The target was an FMN-binding negative transcriptional regulator from Burkholderiales.

Target sequence: MATCAFHYQEYTSLRADLIDQMISQYPLALVCSEYQGVMHASHIPLFRDADRSLFGHVDRRNLQFQGRGVFPAKLVFMGPQSYIPPEAYHSRQLPTWNYVSVHMDVKIQVVDHPEAVQHVLHATAARLQPADAPYQFDAADSRVIKYLPHILGLRIHSHHEEGRFKLSQDKPHADREAALEYLLQQHGACRRELMATLLNFSECARAE

Starting nanobody (VHH) sequence: EVQLVESGGGLVQAGGSLRLSCVASGIDYNFESAAWYRQPPGNERDWVATIFDESTEYADSVKGRFTVSRDNAKNTLYLQMNSLEPEDTATYYCWDNVRKIWGQGTLVTVSS

All structures and binding changes here came from a computational model assessing predicted interfaces, and none was measured.

## Variant 1: positions 32, 52 and 59

In the binder (numbered sequentially along the chain), Glu32 was changed to Asp, Phe52 to Tyr and Ala59 to His. Glu32, in CDR1, had formed a salt bridge with target Lys107. In CDR2, Phe52 had rested against the target's Val70, Lys107, Gln109, Arg155 and His157, while Ala59 had grazed its Glu115.

The combination was predicted to be strongly deleterious, so the starting design remained the parent sequence. The variant could not be placed reliably on the target, leaving no new contacts to interpret.

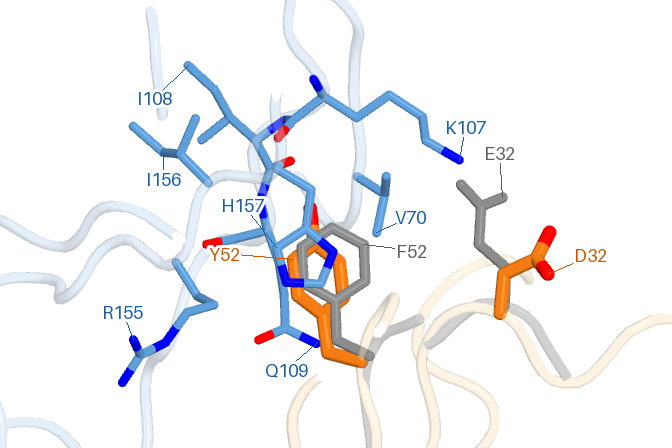
Binder Phe52 to Tyr and Glu32 to Asp overlaid on the parent pose near target Val70, Lys107 and His157, with old side chains gray, new ones orange and target residues blue. Dashes in these pictures mark polar contacts in a single prediction; some don't hold up in repeat predictions, and the text doesn't count them.

## Variant 2: positions 55, 57 and 97

This variant changed binder Ser55 to Asn and Glu57 to Asp in CDR2, and Asn97 to His in CDR3. Ser55 had hydrogen-bonded to target Asp51 and His157, Glu57 had made a salt bridge with target Arg155, and Asn97 had lain against target Gly69.

It underperformed badly in silico, with no dependable binding mode. Asp keeps the charge of Glu but is a methylene shorter, which may have strained the salt bridge, although either accompanying substitution could have been responsible.

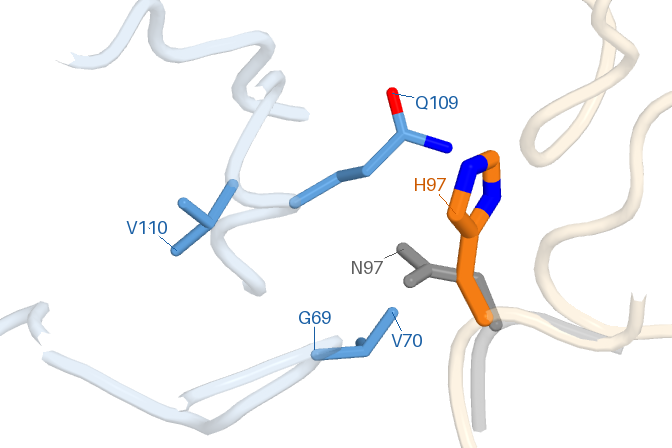
Binder Asn97 to His, overlaid on the parent pose beside target Gly69, Val70, Gln109 and Val110.

## Variant 3: positions 33, 58 and 100

Each binder loop took a substitution: Ser33 to Thr in CDR1, Tyr58 to Val in CDR2 and Lys100 to Pro in CDR3. Ser33 had hydrogen-bonded to target Gln109. Tyr58 had only brushed target His119, as Lys100 had the target's Gly67 to Gly69 loop.

Together they were predicted to impair binding severely, and the complex became uncertain. Even lightly contacting residues can matter for loop shape, which proline's restricted backbone or the loss of an aromatic ring might have disturbed.

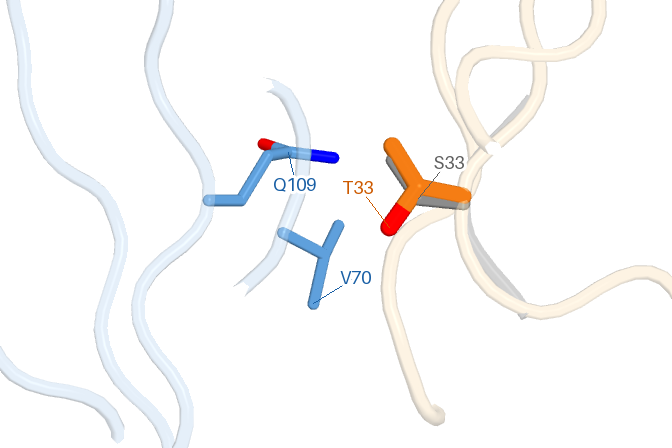
Binder Ser33 to Thr, superimposed on the parent pose near target Val70 and Gln109.

## Variant 4: positions 33, 53 and 100

The binder substitutions were Ser33 to Ala, Asp53 to Glu and Lys100 to Arg. Asp53, in CDR2, had formed a salt bridge with target Lys107 and had both touched and hydrogen-bonded to target His157. Ser33 had bonded to target Gln109, and Lys100 had skimmed the target loop around Arg68.

This variant was predicted to bind better and became the parent sequence, carrying all three substitutions forward. Ala33 lost the hydrogen bond, Glu53 kept only the packing against target His157, and Arg100 stayed peripheral. However, binder Phe52 gained contact with target Ile108 and a backbone hydrogen bond with target His157, while binder Ser55 gained a hydrogen bond to target Ser53. Giving up some polar contacts may have let CDR2 settle more snugly, though no single substitution could be credited.

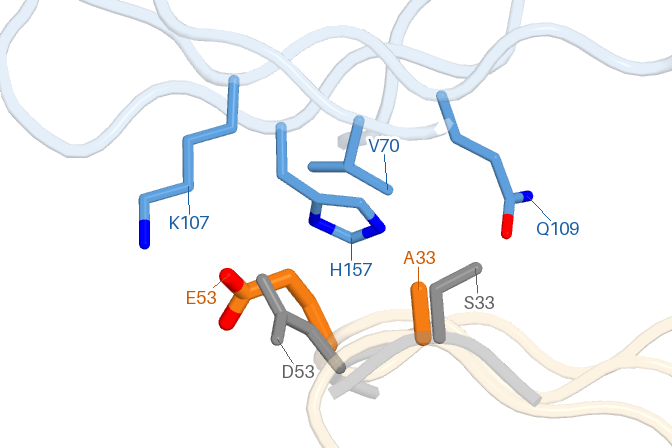
Binder Asp53 to Glu and Ser33 to Ala, with target Val70, Lys107, Gln109 and His157.

## Variant 5: position 52

Binder Phe52 was changed to Tyr on its own. It had been nestled against target strand residues Val70, Lys107, Ile108, Gln109, Arg155 and His157.

The substitution was predicted to be highly deleterious, and no trustworthy complex emerged. Tyr adds only a hydroxyl, so the site probably lacked either the room or a hydrogen-bond partner for it. This substitution alone could also have accounted for variant 1.

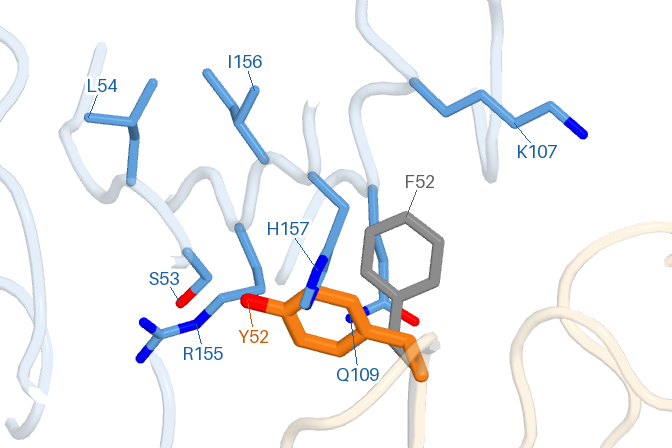
Binder Phe52 to Tyr, overlaid on the parent pose among target Lys107, Gln109, Arg155 and His157.

## Variant 6: position 52

Changing binder Phe52 to Asn put a small amide in place of the ring that had covered the target patch around Val70, Ile108 and His157.

The variant was predicted to bind far worse, and its position on the target was unresolved. Lys, Arg and Gln have hydrocarbon stems that can form a nonpolar surface despite their polar tips. Asn was likely too small and polar to cover such a surface here.

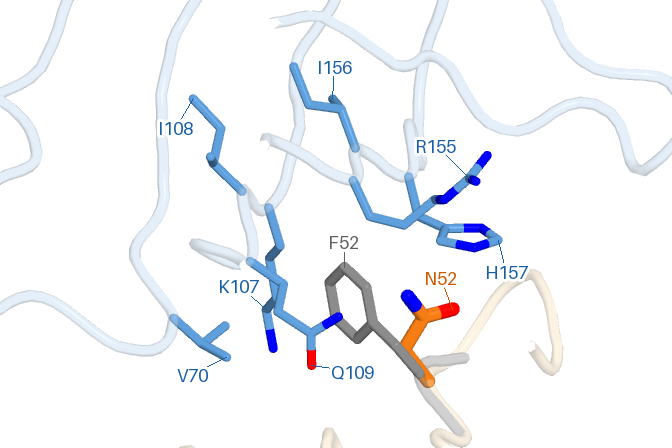
Binder Phe52 to Asn, laid over the parent pose with target Val70, Ile108, Arg155 and His157.

## Variant 7: positions 50, 57 and 100

Here the binder changed Thr50 to Ala, Glu57 to Met and Arg100 to Ala. Thr50, in CDR2, had made marginal contact with target Gln109, as Arg100 had with the target loop around Arg68. Glu57 had supplied the salt bridge to target Arg155.

In silico, this set underperformed by a wide margin and gave no reliable pose. Uncharged Met cannot form that salt bridge, a plausible cost that could not be separated from the two truncations.

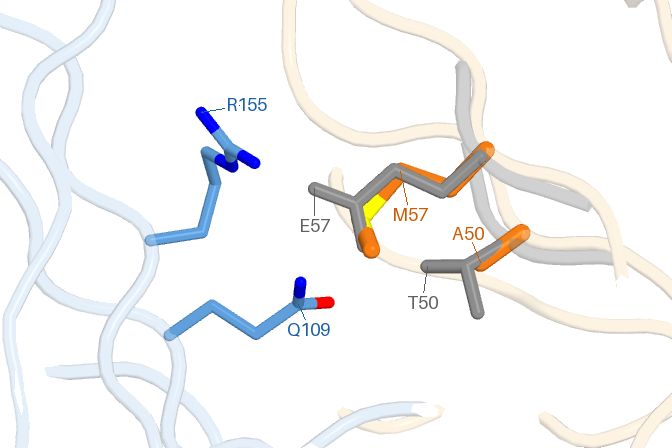
Binder Glu57 to Met and Thr50 to Ala, overlaid on the parent pose near target Gln109 and Arg155.

## Variant 8: positions 52, 53 and 58

All three substitutions fell in the binder's CDR2: Phe52 to Tyr, Glu53 to Gln and Tyr58 to Phe. Phe52 had covered the target strands, Glu53 had leaned on target His157, and Tyr58 had just reached target His119.

Though chemically conservative, they were predicted to impair binding greatly. No convincing placement was found. Since Tyr52 had been damaging alone, the result said little about the other two.

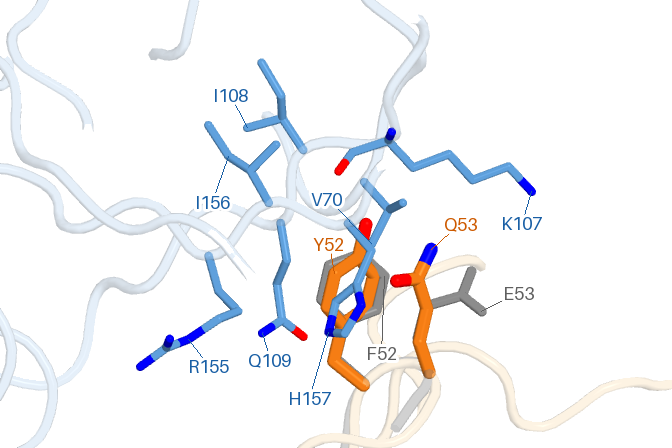
Binder Phe52 to Tyr and Glu53 to Gln, superimposed on the parent pose by target Lys107, Arg155 and His157.

## Variant 9: positions 32, 57 and 97

This variant took binder Glu32 to Ala, Glu57 to Thr and Asn97 to Gly. The glutamates had paired with target Lys107 and Arg155, respectively. Asn97 had touched target Gly69 and hydrogen-bonded to target Gln109.

Much worse binding was predicted, without a well-defined complex. Removing the acidic partners of both basic target residues was a likely contributor, and glycine may also have loosened CDR3.

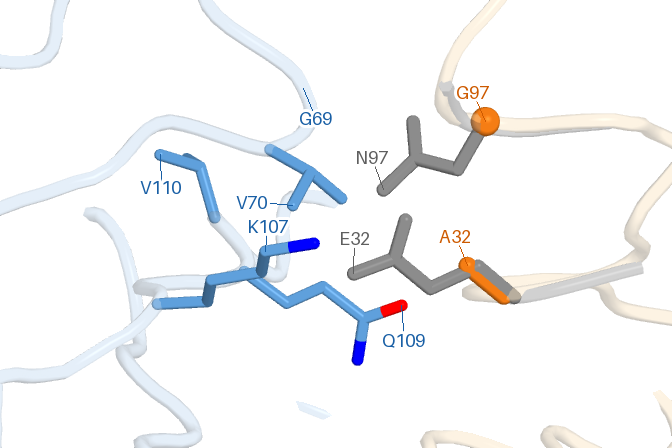
Binder Asn97 to Gly and Glu32 to Ala, overlaid on the parent pose near target Gly69, Lys107 and Gln109.

## Variant 10: positions 33, 55 and 100

Binder Ala33 went back to Ser, alongside Ser55 to Arg and Arg100 to Gln. Ser55 had hydrogen-bonded to the target's Asp51, Ser53 and His157 and rested against its Arg155. Ala33 and Arg100 had made only glancing contacts.

The variant underperformed the parent sequence in silico. Ser33 recovered its bond to target Gln109, and Gln100 remained marginal. Arg55 formed salt bridges with target Asp49 and Asp51, but lost the serine's hydrogen bonds and brought positive charge close to target Arg155. Binder Glu57 lost its bridge to that arginine, and binder Phe52 lost the contacts gained in variant 4. The new salt bridges apparently did not repay the disruption around them.

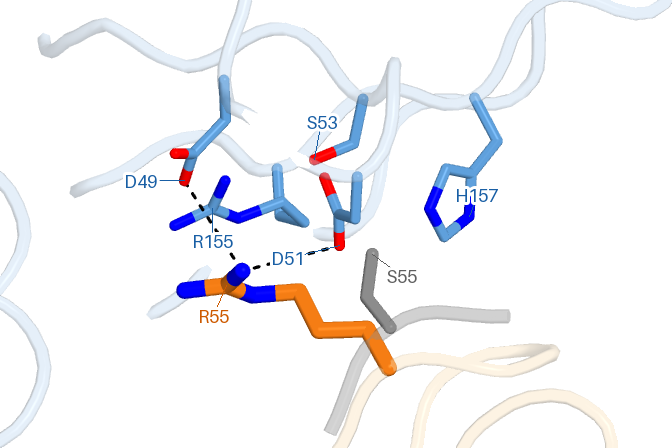
Binder Ser55 to Arg, with target Asp49, Asp51, Ser53, Arg155 and His157.

## Variant 11: positions 33, 50 and 59

The binder received Ala33 to Ser, Thr50 to His and Ala59 to Met. The old contacts had all been faint: Ala33 with target Val70 and Gln109, Thr50 with that same glutamine, and Ala59 with target Glu115.

These substitutions were predicted to be very deleterious, and the binding geometry was uncertain. His and Met may have crowded places suited to small residues, but there were no reliable contacts to confirm it.

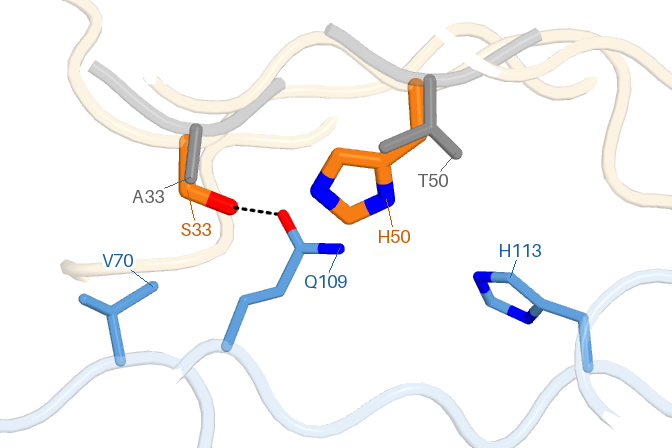
Binder Ala33 to Ser and Thr50 to His, with target Val70, Gln109 and His113.

## Variant 12: position 52

Binder Phe52 was changed to Leu, keeping a hydrophobic side chain where the ring had met target Val70, Ile108 and their strand neighbors.

Leu was predicted to impair binding sharply and yielded no credible pose. Hydrophobicity alone therefore seemed insufficient. A shorter, branched side chain probably could not reproduce the broad, flat face of a phenyl ring.

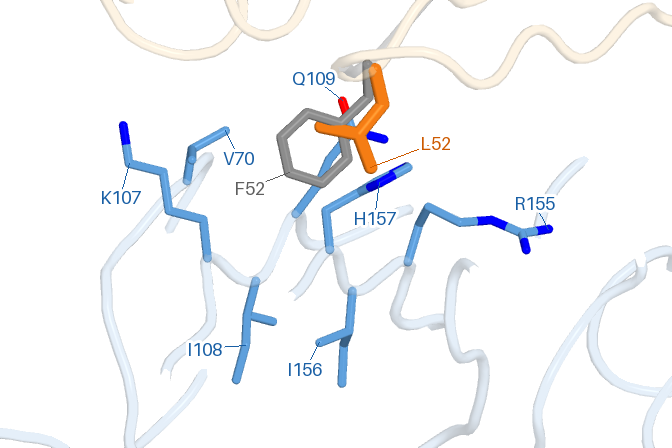
Binder Phe52 to Leu, laid over the parent pose among target Val70, Ile108, Gln109 and His157.

## Variant 13: positions 54, 55 and 58

Within the binder's CDR2, Glu54 was changed to Asp, Ser55 to Ile and Tyr58 to Leu. Glu54 had hydrogen-bonded to target His157, and Ser55 to target Asp51, Ser53 and His157. Tyr58 had grazed target His119.

This variant was predicted to bind much worse. Asp54 and Leu58 made no consistent contact, and Ile55 only brushed target Asp51 and Ser53. Binder framework residue Trp47 also lost its packing with target Ala116 and His119, as binder Phe52 did with target Ile108. Asp's shorter reach and Ile's lack of a hydroxyl plausibly undid the polar network and shifted the wider interface.

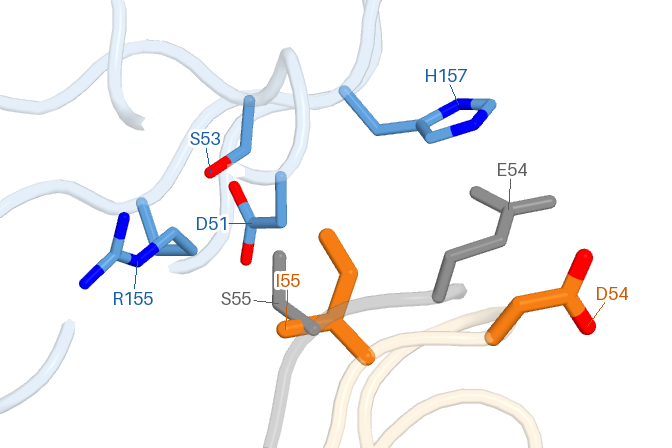
Binder Ser55 to Ile and Glu54 to Asp, with target Asp51, Ser53, Arg155 and His157.

## Variant 14: positions 32, 52 and 58

The binder substitutions were Glu32 to Gln, Phe52 to Trp and Tyr58 to Asp. Glu32 had paired with target Lys107, Phe52 had sat on the adjoining strand surface, and Tyr58 had lightly touched target His119.

The combination underperformed heavily in silico and could not be positioned with confidence. Trp may have been too bulky, but neutralizing position 32 or adding charge at 58 could also have contributed.

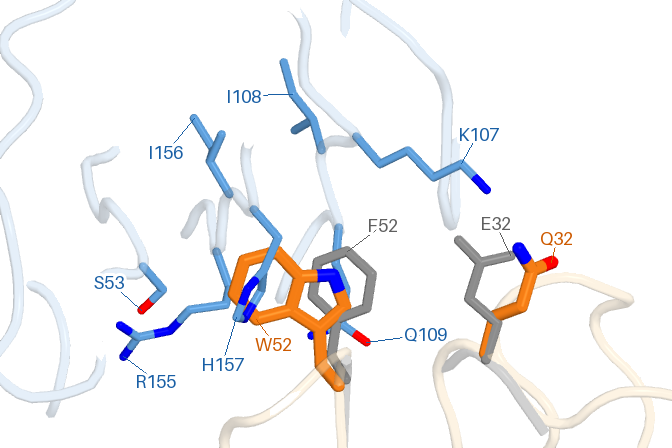
Binder Phe52 to Trp and Glu32 to Gln, overlaid on the parent pose near target Lys107, Arg155 and His157.

## Variant 15: positions 33, 97 and 100

This variant combined binder Ala33 to His, Asn97 to Leu and Arg100 to Gln. Asn97 had contacted target Gly69 and hydrogen-bonded to target Gln109, which Ala33 had also grazed. Arg100 had skirted the target loop around Arg68.

The set was predicted to be severely deleterious, with no clear binding mode. Added bulk at 33 and loss of the amide at 97 were both possible causes, since either might have upset the fit around target Gln109.

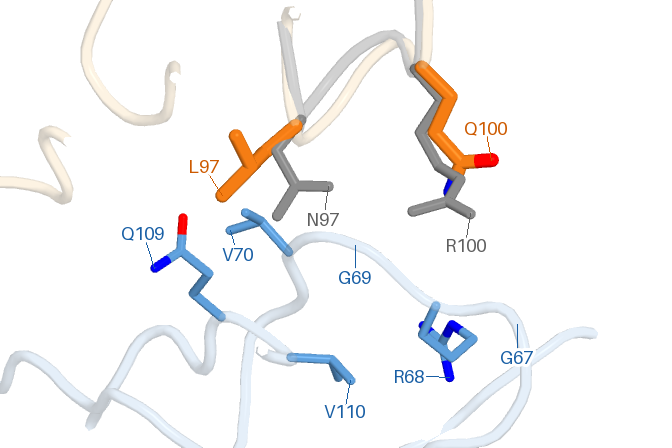
Binder Asn97 to Leu and Arg100 to Gln, superimposed on the parent pose by target Arg68, Gly69 and Gln109.

## Variant 16: position 54

A single substitution, binder Glu54 to Arg, reversed the charge of a CDR2 residue that had hydrogen-bonded to target His157.

It was predicted to improve binding, and the variant became the parent sequence. Arg54 kept a hydrogen bond to target His157, now lay against that residue too, and added a hydrogen bond to the backbone of target Asp51. Its length and hydrogen-bond donors probably let it reach a carbonyl that Glu could not use, and positive charge may have suited this acidic region. The gain came even though binder Glu57 now sat near the like charge of target Asp49.

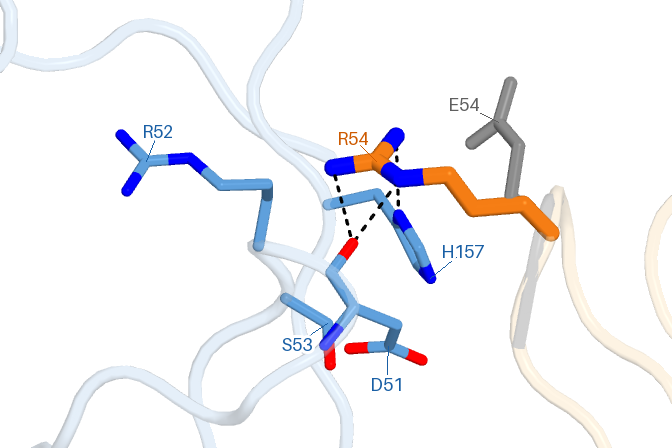
Binder Glu54 to Arg, with target Asp51, Arg52, Ser53 and His157.

## Variant 17: positions 50, 52 and 55

Binder Thr50 was changed to Gln, Phe52 to Val and Ser55 to Tyr. Thr50 had skimmed target Gln109, Phe52 had covered the target strands, and Ser55 had bonded to target Asp51, Ser53 and His157.

The variant was predicted to bind far worse and had no dependable pose. Losing the ring at 52 and enlarging 55 both echoed earlier unfavorable variants, although their effects were not isolated here.

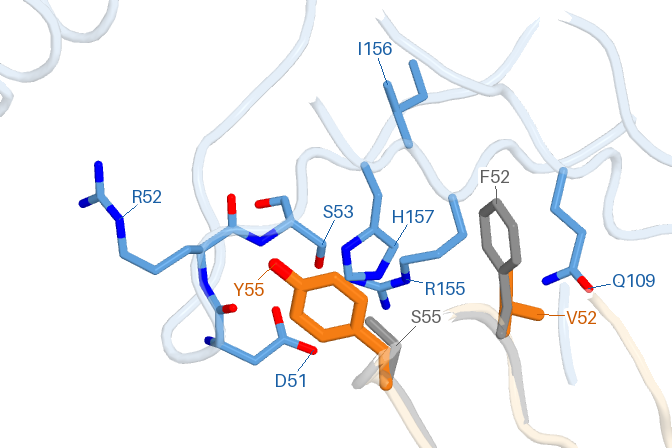
Binder Phe52 to Val and Ser55 to Tyr, overlaid on the parent pose near target Asp51, Ser53, Arg155 and His157.

## Variant 18: position 56

Binder Thr56, a CDR2 residue with no persistent target contact, was changed to Ile.

The substitution was predicted to be roughly neutral and was not carried forward. Ile56 did not engage the target either, which probably explained why its polarity mattered little even between two interface residues.

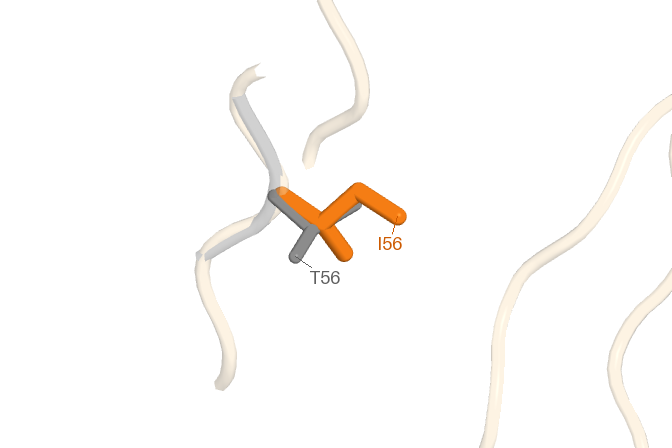
Binder Thr56 to Ile, with no target residue close enough to be drawn.

## The final design and the target's preferences

The best design overall was variant 16, carrying Ser33 to Ala, Asp53 to Glu, Glu54 to Arg and Lys100 to Arg. It was predicted to bind far better than the starting nanobody, with moderate confidence in the modelled interface.

Final sequence: EVQLVESGGGLVQAGGSLRLSCVASGIDYNFEAAAWYRQPPGNERDWVATIFERSTEYADSVKGRFTVSRDNAKNTLYLQMNSLEPEDTATYYCWDNVRRIWGQGTLVTVSS

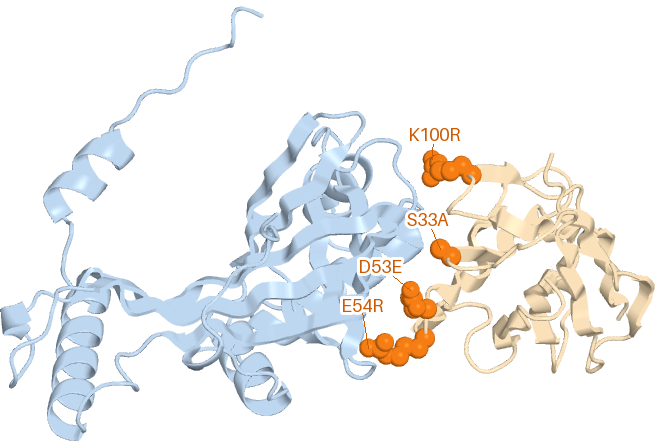
The whole final complex, with the target pale blue, the binder pale orange and side chains that differ from the start as orange spheres.

Above all, the predictions favored Phe at binder position 52, lying across the target strands around Val70, Ile108 and His157. Beside it they favored a long hydrogen-bond donor, Arg54, reaching the backbone of target Asp51. Both preferences were supported by single substitutions.

Combined substitutions pointed more tentatively to a small hydroxyl-bearing residue at binder position 55, Glu32 and Glu57 opposite target Lys107 and Arg155, and an amide at 97. In the final model, binder Asn97 hydrogen-bonded to the backbone of target Gly69 and Val110. Binder Ala33, Glu53 and Arg100 were favored as a group, the latter two ending up against target His157 and Arg68, respectively.

Other binder contacts were never varied. Val98 met target Val70, framework Trp47 lay against target His113 and the adjoining helix, and framework Asp60 hydrogen-bonded to that helix.

The predictions argued against replacing binder Phe52, even with Tyr or Leu. Less directly, they disfavored adding bulk at binder positions 33, 50 or 55, shortening or neutralizing Glu32 and Glu57, and gaining new salt bridges at the expense of the existing CDR2 contacts.